Designing a minibinder against a cyanobacterial VapC toxin

The site on this target, a type II toxin-antitoxin system VapC family toxin from Cyanophyceae, poses a problem of mixed chemistry. Its helices present nonpolar side chains beside an asparagine, a glutamate and an arginine, so a binder has to cover greasy surface while leaving polar groups with either water or a partner. The candidate is a 64-residue minibinder that meets the site with a helix and a beta sheet. All structures and outcomes here are a structural model's predictions, plausible but untested by experiment.

Target sequence: MCNQFKNDLLSEYQVVEITVHIINSAMALAEIRGLRGYDAVQLAAACTINALCITNGLPPMNFASADNELNAAAASEGLMIENPNQYP

Starting binder: SSFIIEIRRRGGRFDVYAIDEDGRETFHRRKDNERELRRLLRILRELIEALARRGVRLTVVIRN

Backbone model:
Amino acid sequence: MCNQFKNDLLSEYQVVEITVHIINSAMALAEIRGLRGYDAVQLAAACTINALCITNGLPPMNFASADNELNAAAASEGLMIENPNQYP
Amino acid sequence: SSFIIEIRRRGGRFDVYAIDEDGRETFHRRKDNERELRRLLRILRELIEALARRGVRLTVVIRN
Repeated sequence: MCNQFKNDLLSEYQVVEITVHIINSAMALAEIRGLRGYDAVQLAAACTINALCITNGLPPMNFASADNELNAAAASEGLMIENPNQYP
Repeated sequence: SSFIIEIRRRGGRFDVYAIDEDGRETFHRRKDNERELRRLLRILRELIEALARRGVRLTVVIRN
């Protein structure tokens, strides 16, 4: 498992206001994809930012973590997964 | 911020709502039996902890 894609996405998501929509999304993600609660909140926040980007005509949000299962879940939600081998 | 997850028993099934600080309800999902509800309760316990780290209180209430 490569840790080169470790980034500070958690601090970016900490500026996102937690809404009832994010809470519903986190419950759904944990239920459907089996994510731990912390990962479900992280991914729900990322998905909210991604939707905002798309609505404003911006590229999809990049998502990267050291967790392949979380990255796969993020890709399934339409987030761009940064390839760790692109940045040696 | 403070949110409520309200679980409403409807016969042998459970309707799950998320309620914001203004009292606005959003339907989340129906659980068809107690086993599914118990799995959701385990998830909610983890979400309470995760949200607390962000300064958000999540309260879970079960109602008939």

Each trial is compared with the baseline, the best design so far. Mutations are always in the binder, and target residues are identified as such.

Trial 1 combines R29K, L40F and I43V, and comes out far behind in the prediction. In the starting design all three positions meet target E31: R29 forms a salt bridge from the third strand, while L40 and I43 lean in from the helix, I43 also touching target A30. The variant cannot be placed reliably, so its contacts are unknown. Lysine keeps the charge with less reach, and the helix mutations add bulk at one spot and remove it at the next, any of which could spoil the fit.

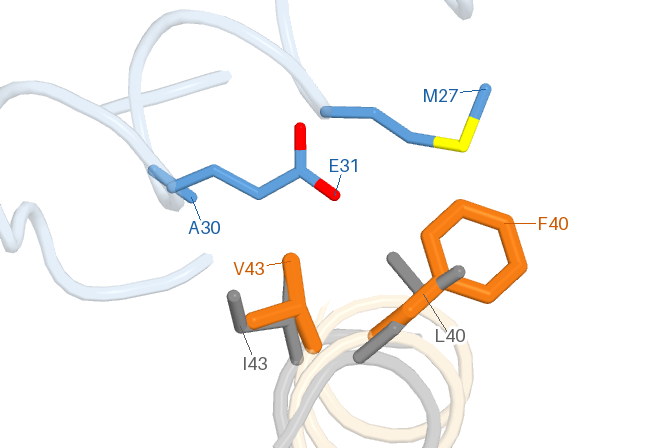
I43V and L40F are overlaid on the earlier pose near target M27, A30 and E31, with old side chains gray, new ones orange and target residues blue. These views use one predicted model apiece and draw its polar contacts as dashes; a bond that most other predictions lack is treated as absent in the text.

Trial 2, with L47G, A50Q and V56I, ranks much lower than the start. Originally L47 lies against target M27 and G37, A50 against target Y38, and V56 against target I18. No dependable complex emerges. Glycine removes a nonpolar side chain and tends to loosen a helix, making it a reasonable suspect, though glutamine could also crowd the space that alanine fills.

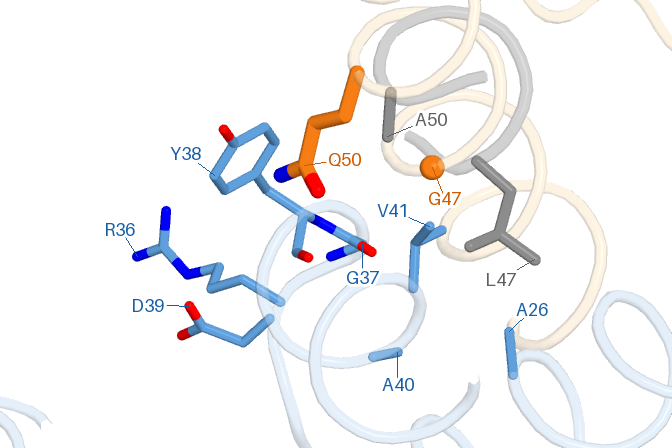
L47G and A50Q are superimposed on the earlier pose beside target A26, G37, Y38 and V41.

In trial 3, K31A, L40I and L47M are predicted to impair binding severely. Alanine cannot keep the salt bridge from K31 to target E31, and the other mutations reshape leucines that touch target E31, M27 and G37. With the variant's placement uncertain, lost charge cannot be separated from altered shape.

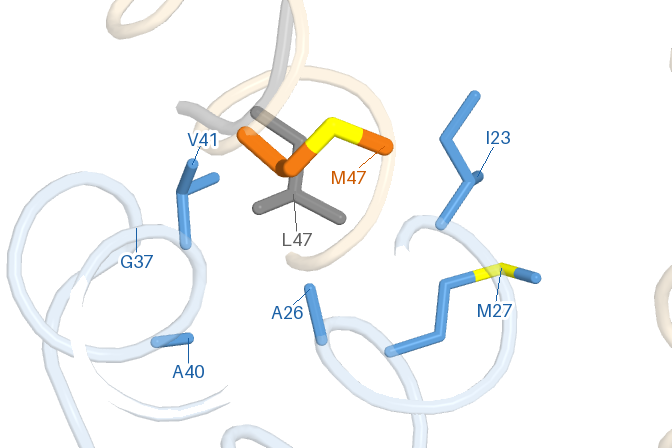
L47M is laid onto the earlier pose among target I23, A26, M27, G37 and V41.

Trial 4 introduces H28L, D32K and I48T, which are predicted to improve binding. On the third strand, H28 hydrogen-bonds to target N24 and E31 and touches target M27 and A28. Leucine gives up those bonds and rests against target N24 and M27. Loop position 32 and helix position 48 make no steady contact before or after. Elsewhere, F3 and D20 gain target V16 and R24 gains target Y13, while I5 loses target M27, and R54 and V56 lose target I18. A nonpolar neighbor may suit the methionine and let the binder settle differently, but no mutation is isolated. All three enter the baseline.

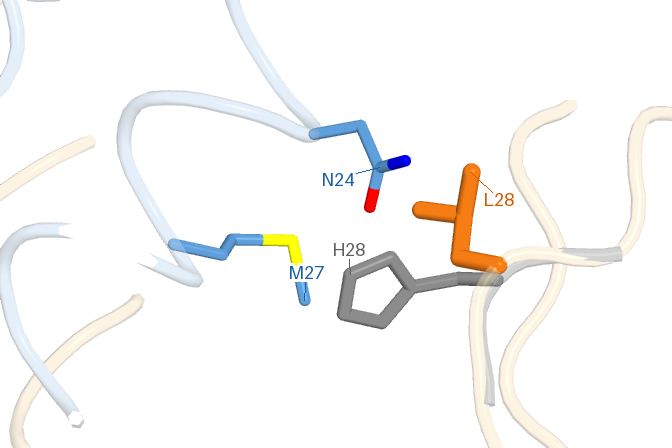
H28L appears beside target N24 and M27, with the old binder laid onto the new pose.

Trial 5 makes F3S, R39K and I43H, and falls far behind this new baseline. F3, on the first strand, spreads its ring across target V16, T19, V20 and I23, a patch that serine only grazes. K39 loses the arginine's faint contact with target E31, H43 keeps target A30 but not E31, and binder T26 parts from target V20. Uncovering the nonpolar patch is a likely contributor.

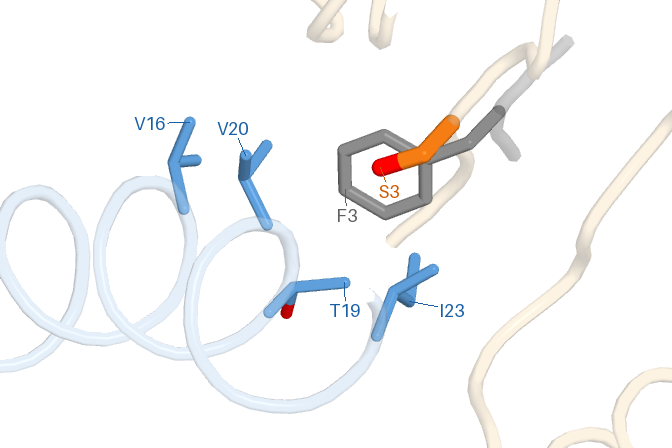
F3S faces target V16, T19, V20 and I23.

For trial 6, L28M, I43V and E46K are predicted to diminish binding greatly. Methionine retains the leucine's contacts and adds target I23, whereas the shorter V43 lets go of target E31. On the helix, E46 hydrogen-bonds to the backbone of target G37, and lysine touches that residue without the bond. A lysine side chain cannot accept a hydrogen bond as a carboxylate does, which may explain part of the decline.

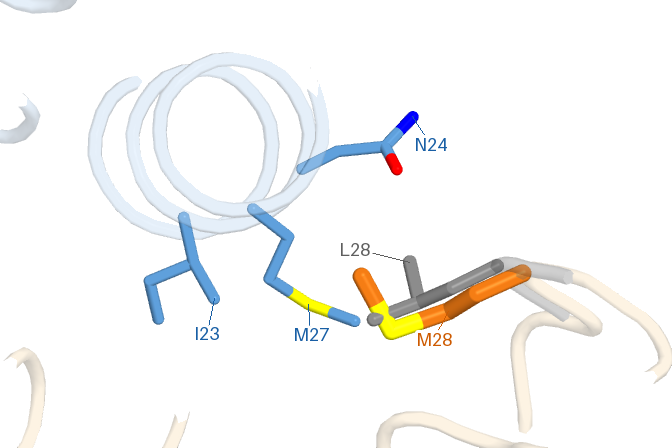
L28M is shown with target I23, N24 and M27.

Trial 7 brings R29K, L40A and E46P, and ranks far lower. In this baseline R29 hydrogen-bonds to target N24, lies along target M27 and pairs with target E31, while L40 also covers target M27. The model finds no trustworthy arrangement for the variant. Proline could distort the helix as well as remove the E46 bond to target G37, and alanine offers the methionine less cover.

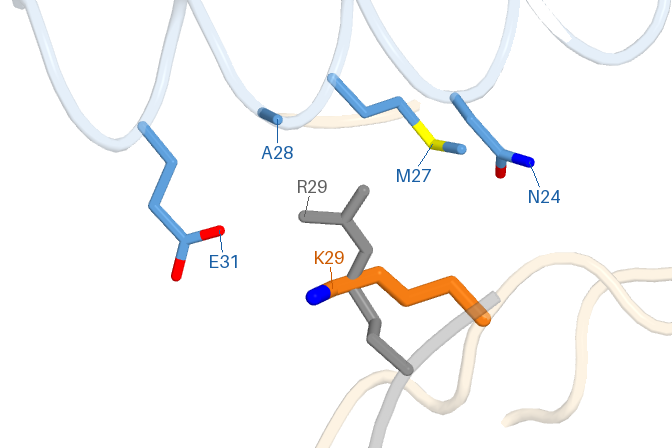
R29K is drawn with target N24, M27, A28 and E31.

With F3L, V16A and L44I, trial 8 comes out behind in the prediction. Of the patch under the phenylalanine, leucine keeps only target V20. Binder V16, on the second strand, brushes target M27, and L44 presses against it from the helix, but neither replacement holds a steady contact. All the new residues are nonpolar, which suggests that reach and shape matter along with greasiness.

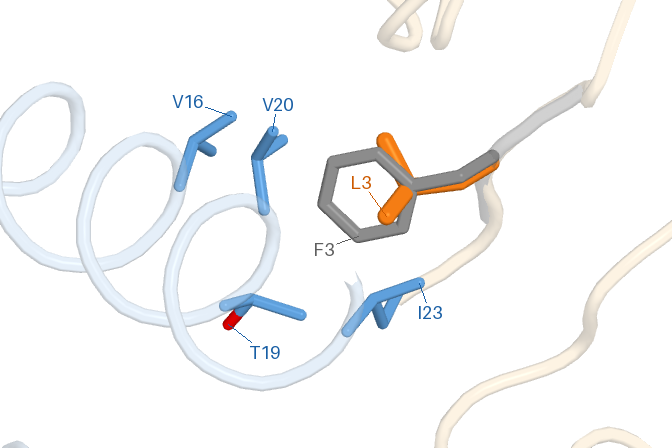
F3L is seen against target V16, T19, V20 and I23.

Trial 9 joins F3L to R39Y and I43L, and is predicted to impair binding heavily. Baseline R39 lightly touches target E31, and I43 sits against target A30 and E31. The new contacts cannot be read with confidence. The drop is steeper than with F3L in trial 8, hinting that the helix mutations carry a cost of their own.

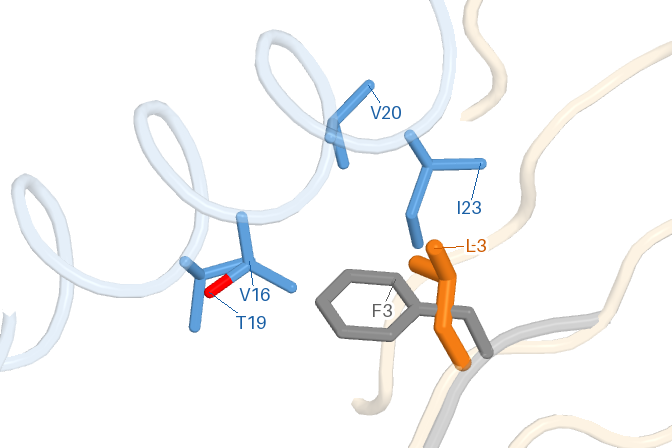
Target V16, T19, V20 and I23 are shown around F3L.

In trial 10, K31E, E46H and L58K rank much lower, with no reliable binding geometry. K31E turns the partner of target E31 into a like charge, E46H replaces the carboxylate bonded to target G37, and L58K puts a charge on the fourth strand where leucine skims target I23. Each is a plausible liability.

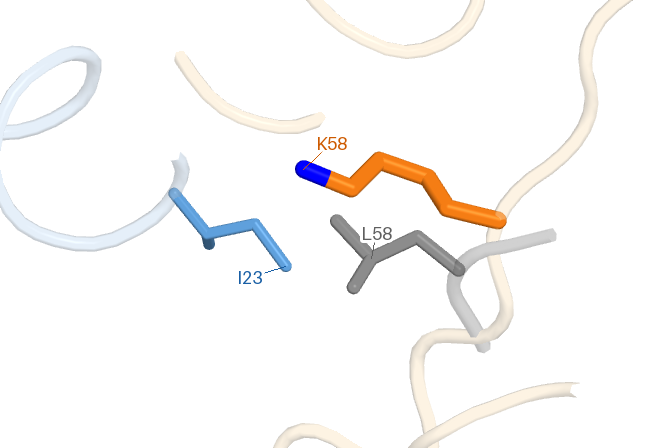
L58K is overlaid on the earlier pose next to target I23.

Trial 11 makes Y17W, R29T and R53G, and comes out ahead in the prediction. Threonine gives up the arginine's hydrogen bonds to target N24 and its salt bridge with target E31, keeping just a light touch on target M27. Position 17, on the second strand, has no steady target contact with either ring. G53 drops a marginal contact with target Y38, and binder L51 loses target I23. These contacts do not explain the gain, although they show that the R29 network is dispensable in this setting. All three mutations are carried into the baseline.

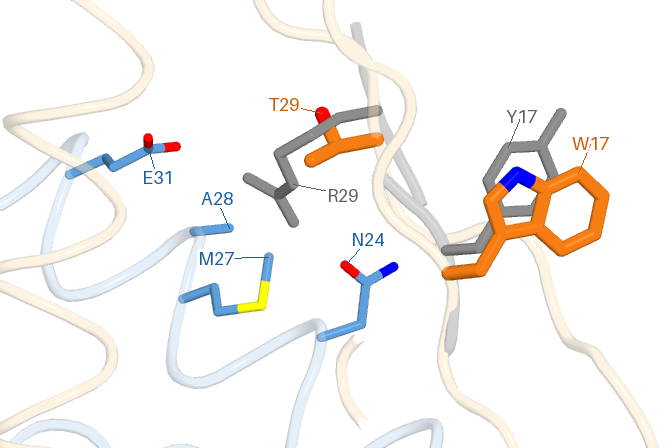
R29T and Y17W are pictured with target N24, M27, A28 and E31.

Trial 12 tests L28D, K31M and E49W, which are predicted to diminish binding sharply. Aspartate places a charge where leucine meets target N24 and M27, methionine cannot form the K31 salt bridge with target E31, and tryptophan adds bulk where E49 grazes target Y38. No convincing complex results. Stripping water from the aspartate may be costly, as may losing K31 once R29 is gone.

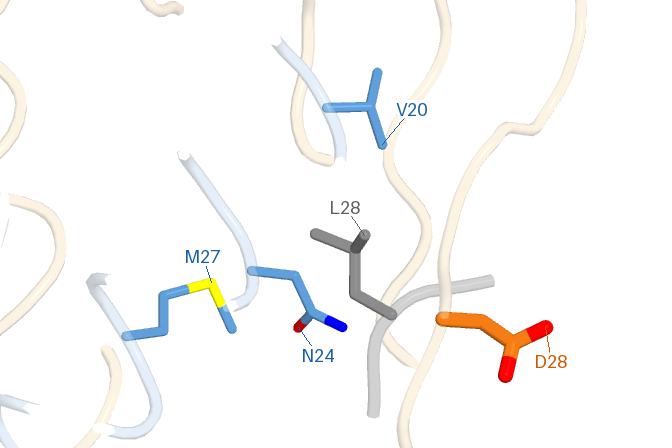
L28D is set onto the earlier pose near target V20, N24 and M27.

W17Y, L28F and K32D put trial 13 far behind the baseline. Positions 17 and 32, which revert to their starting residues, have no steady target contact in the baseline, whereas L28 sits against target N24 and M27. The variant's placement is unresolved. A rigid ring may fit poorly at 28, but indirect effects of the reversions remain possible.

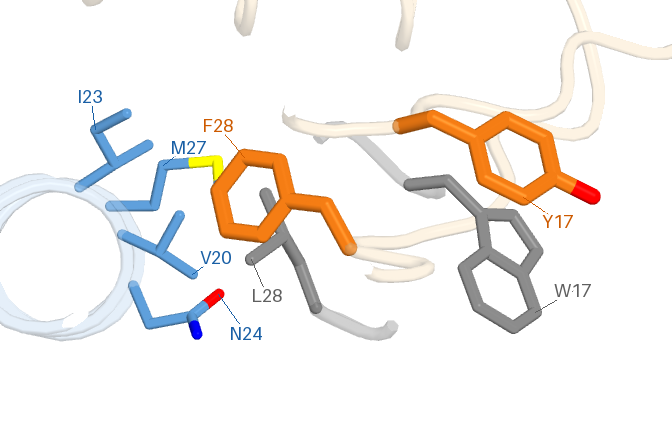
L28F and W17Y are displayed with target V20, I23, N24 and M27.

Trial 14, carrying L28M, L47I and E49F, ranks lower. M28 keeps the leucine's partners and adds target V20 and a backbone hydrogen bond with target N24. I47 retains target A26 and M27 but trades target G37 for V41. F49 loses the glancing contact with target Y38, and binder L51 regains target I23. The contacts give no clear reason for the decline, though, as in trial 6, the methionine's wider reach is not enough to lift the design.

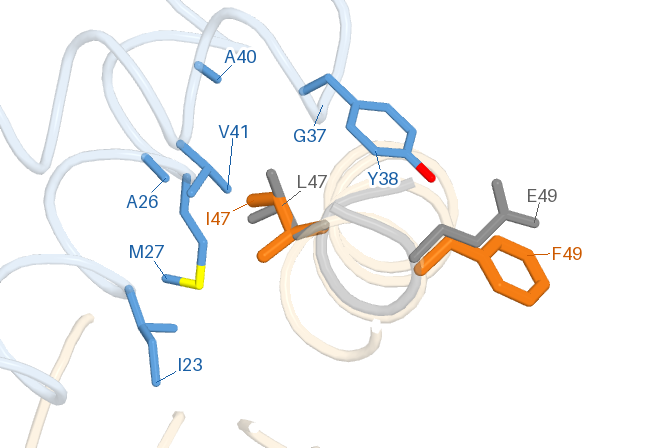
L47I and E49F appear with target A26, M27, G37, Y38 and V41.

In trial 15, F3L, A18F and I43L are predicted to impair binding greatly, and the binder has no settled position. The mutations remove the ring over target V16, T19, V20 and I23, enlarge a second-strand alanine that just reaches target V20, and move the side-chain branch beside target A30 and E31. Trial 9 shares F3L and I43L and fares similarly, casting suspicion on that pair.

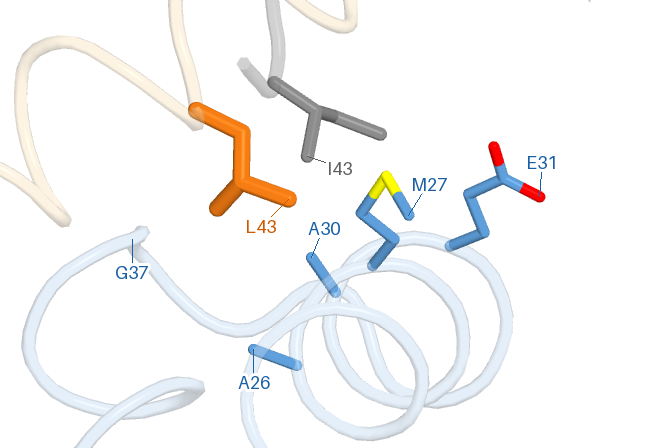
I43L is shown among target A26, M27, A30, E31 and G37.

Trial 16 applies D15S, E46R and R54E, and comes out far behind in the prediction. In this baseline E46 forms a salt bridge with target R36 as well as its bond to the backbone of target G37. R54 lies against target V41, and D15 has no steady contact. The new contacts are uncertain, but arginine at 46 would be expected to repel target R36.

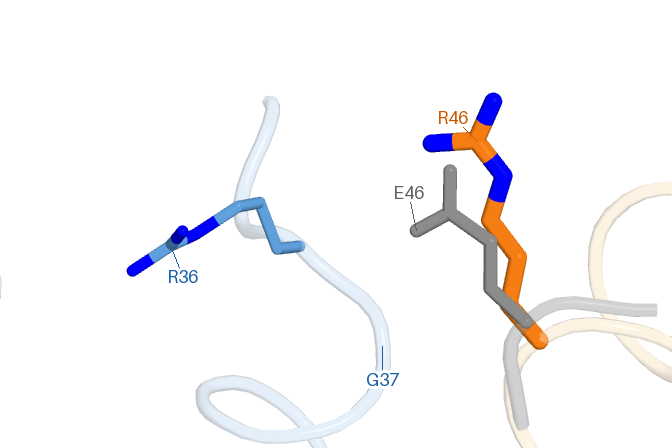
E46R is drawn beside target R36 and G37.

Trial 17 combines L44N, E49D and A50S, and ranks much lower. Along the baseline helix, L44 covers target M27, E49 brushes target Y38, and A50 nestles against target Y38 and V41. The model cannot dock the variant with any certainty. Asparagine and serine bring polar groups into largely nonpolar contacts, and all three replacements favor a helix less, so both fit and fold may suffer.

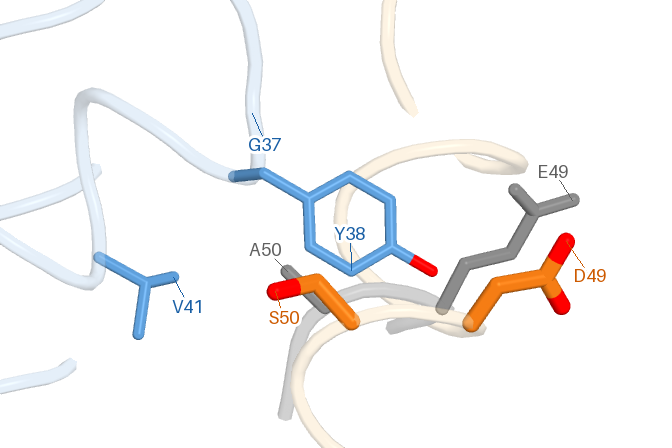
A50S and E49D are superimposed on the earlier pose by target G37, Y38 and V41.

The best design overall is the one from trial 11, carrying Y17W, H28L, R29T, D32K, I48T and R53G. It ranks far higher than the start, and its interface is predicted with confidence.

Final binder: SSFIIEIRRRGGRFDVWAIDEDGRETFLTRKKNERELRRLLRILRELTEALAGRGVRLTVVIRN

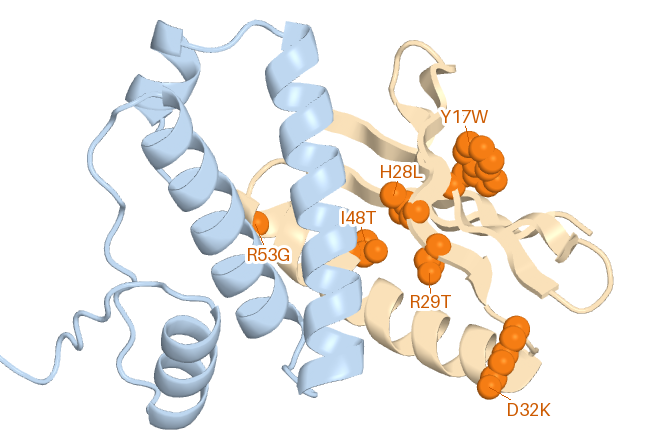
The whole final complex shows the target in pale blue and the binder in pale orange, with side chains that differ from the start as orange spheres.

The predictions favor a binder that covers the target's nonpolar surface with closely fitted side chains. That means an aromatic ring at position 3 over target V16, T19, V20 and I23, and leucines at 28, 40, 44 and 47 around target M27. Isoleucine at 43 suits target A30 and E31, and a small alanine at 50 fits against target Y38 and V41, with L51 and R54 also meeting that valine. V56 and L58 extend the cover to target T19 and I23. The favored polar partners are lysine at 31 for target E31 and glutamate at 46 for target R36 and the backbone of target G37. R39 adds a hydrogen bond to the backbone of target E31, while position 29 can do without a charge.

Because every trial changes several residues, these preferences are inferences. The predictions argue against shrinking F3, putting a charge or a ring at 28, removing or reversing the charges at 31 and 46, and introducing glycine, proline or polar groups where the helix grips the target. Even swaps among similar nonpolar residues on that face deserve caution, since the modelled interface appears sensitive to shape.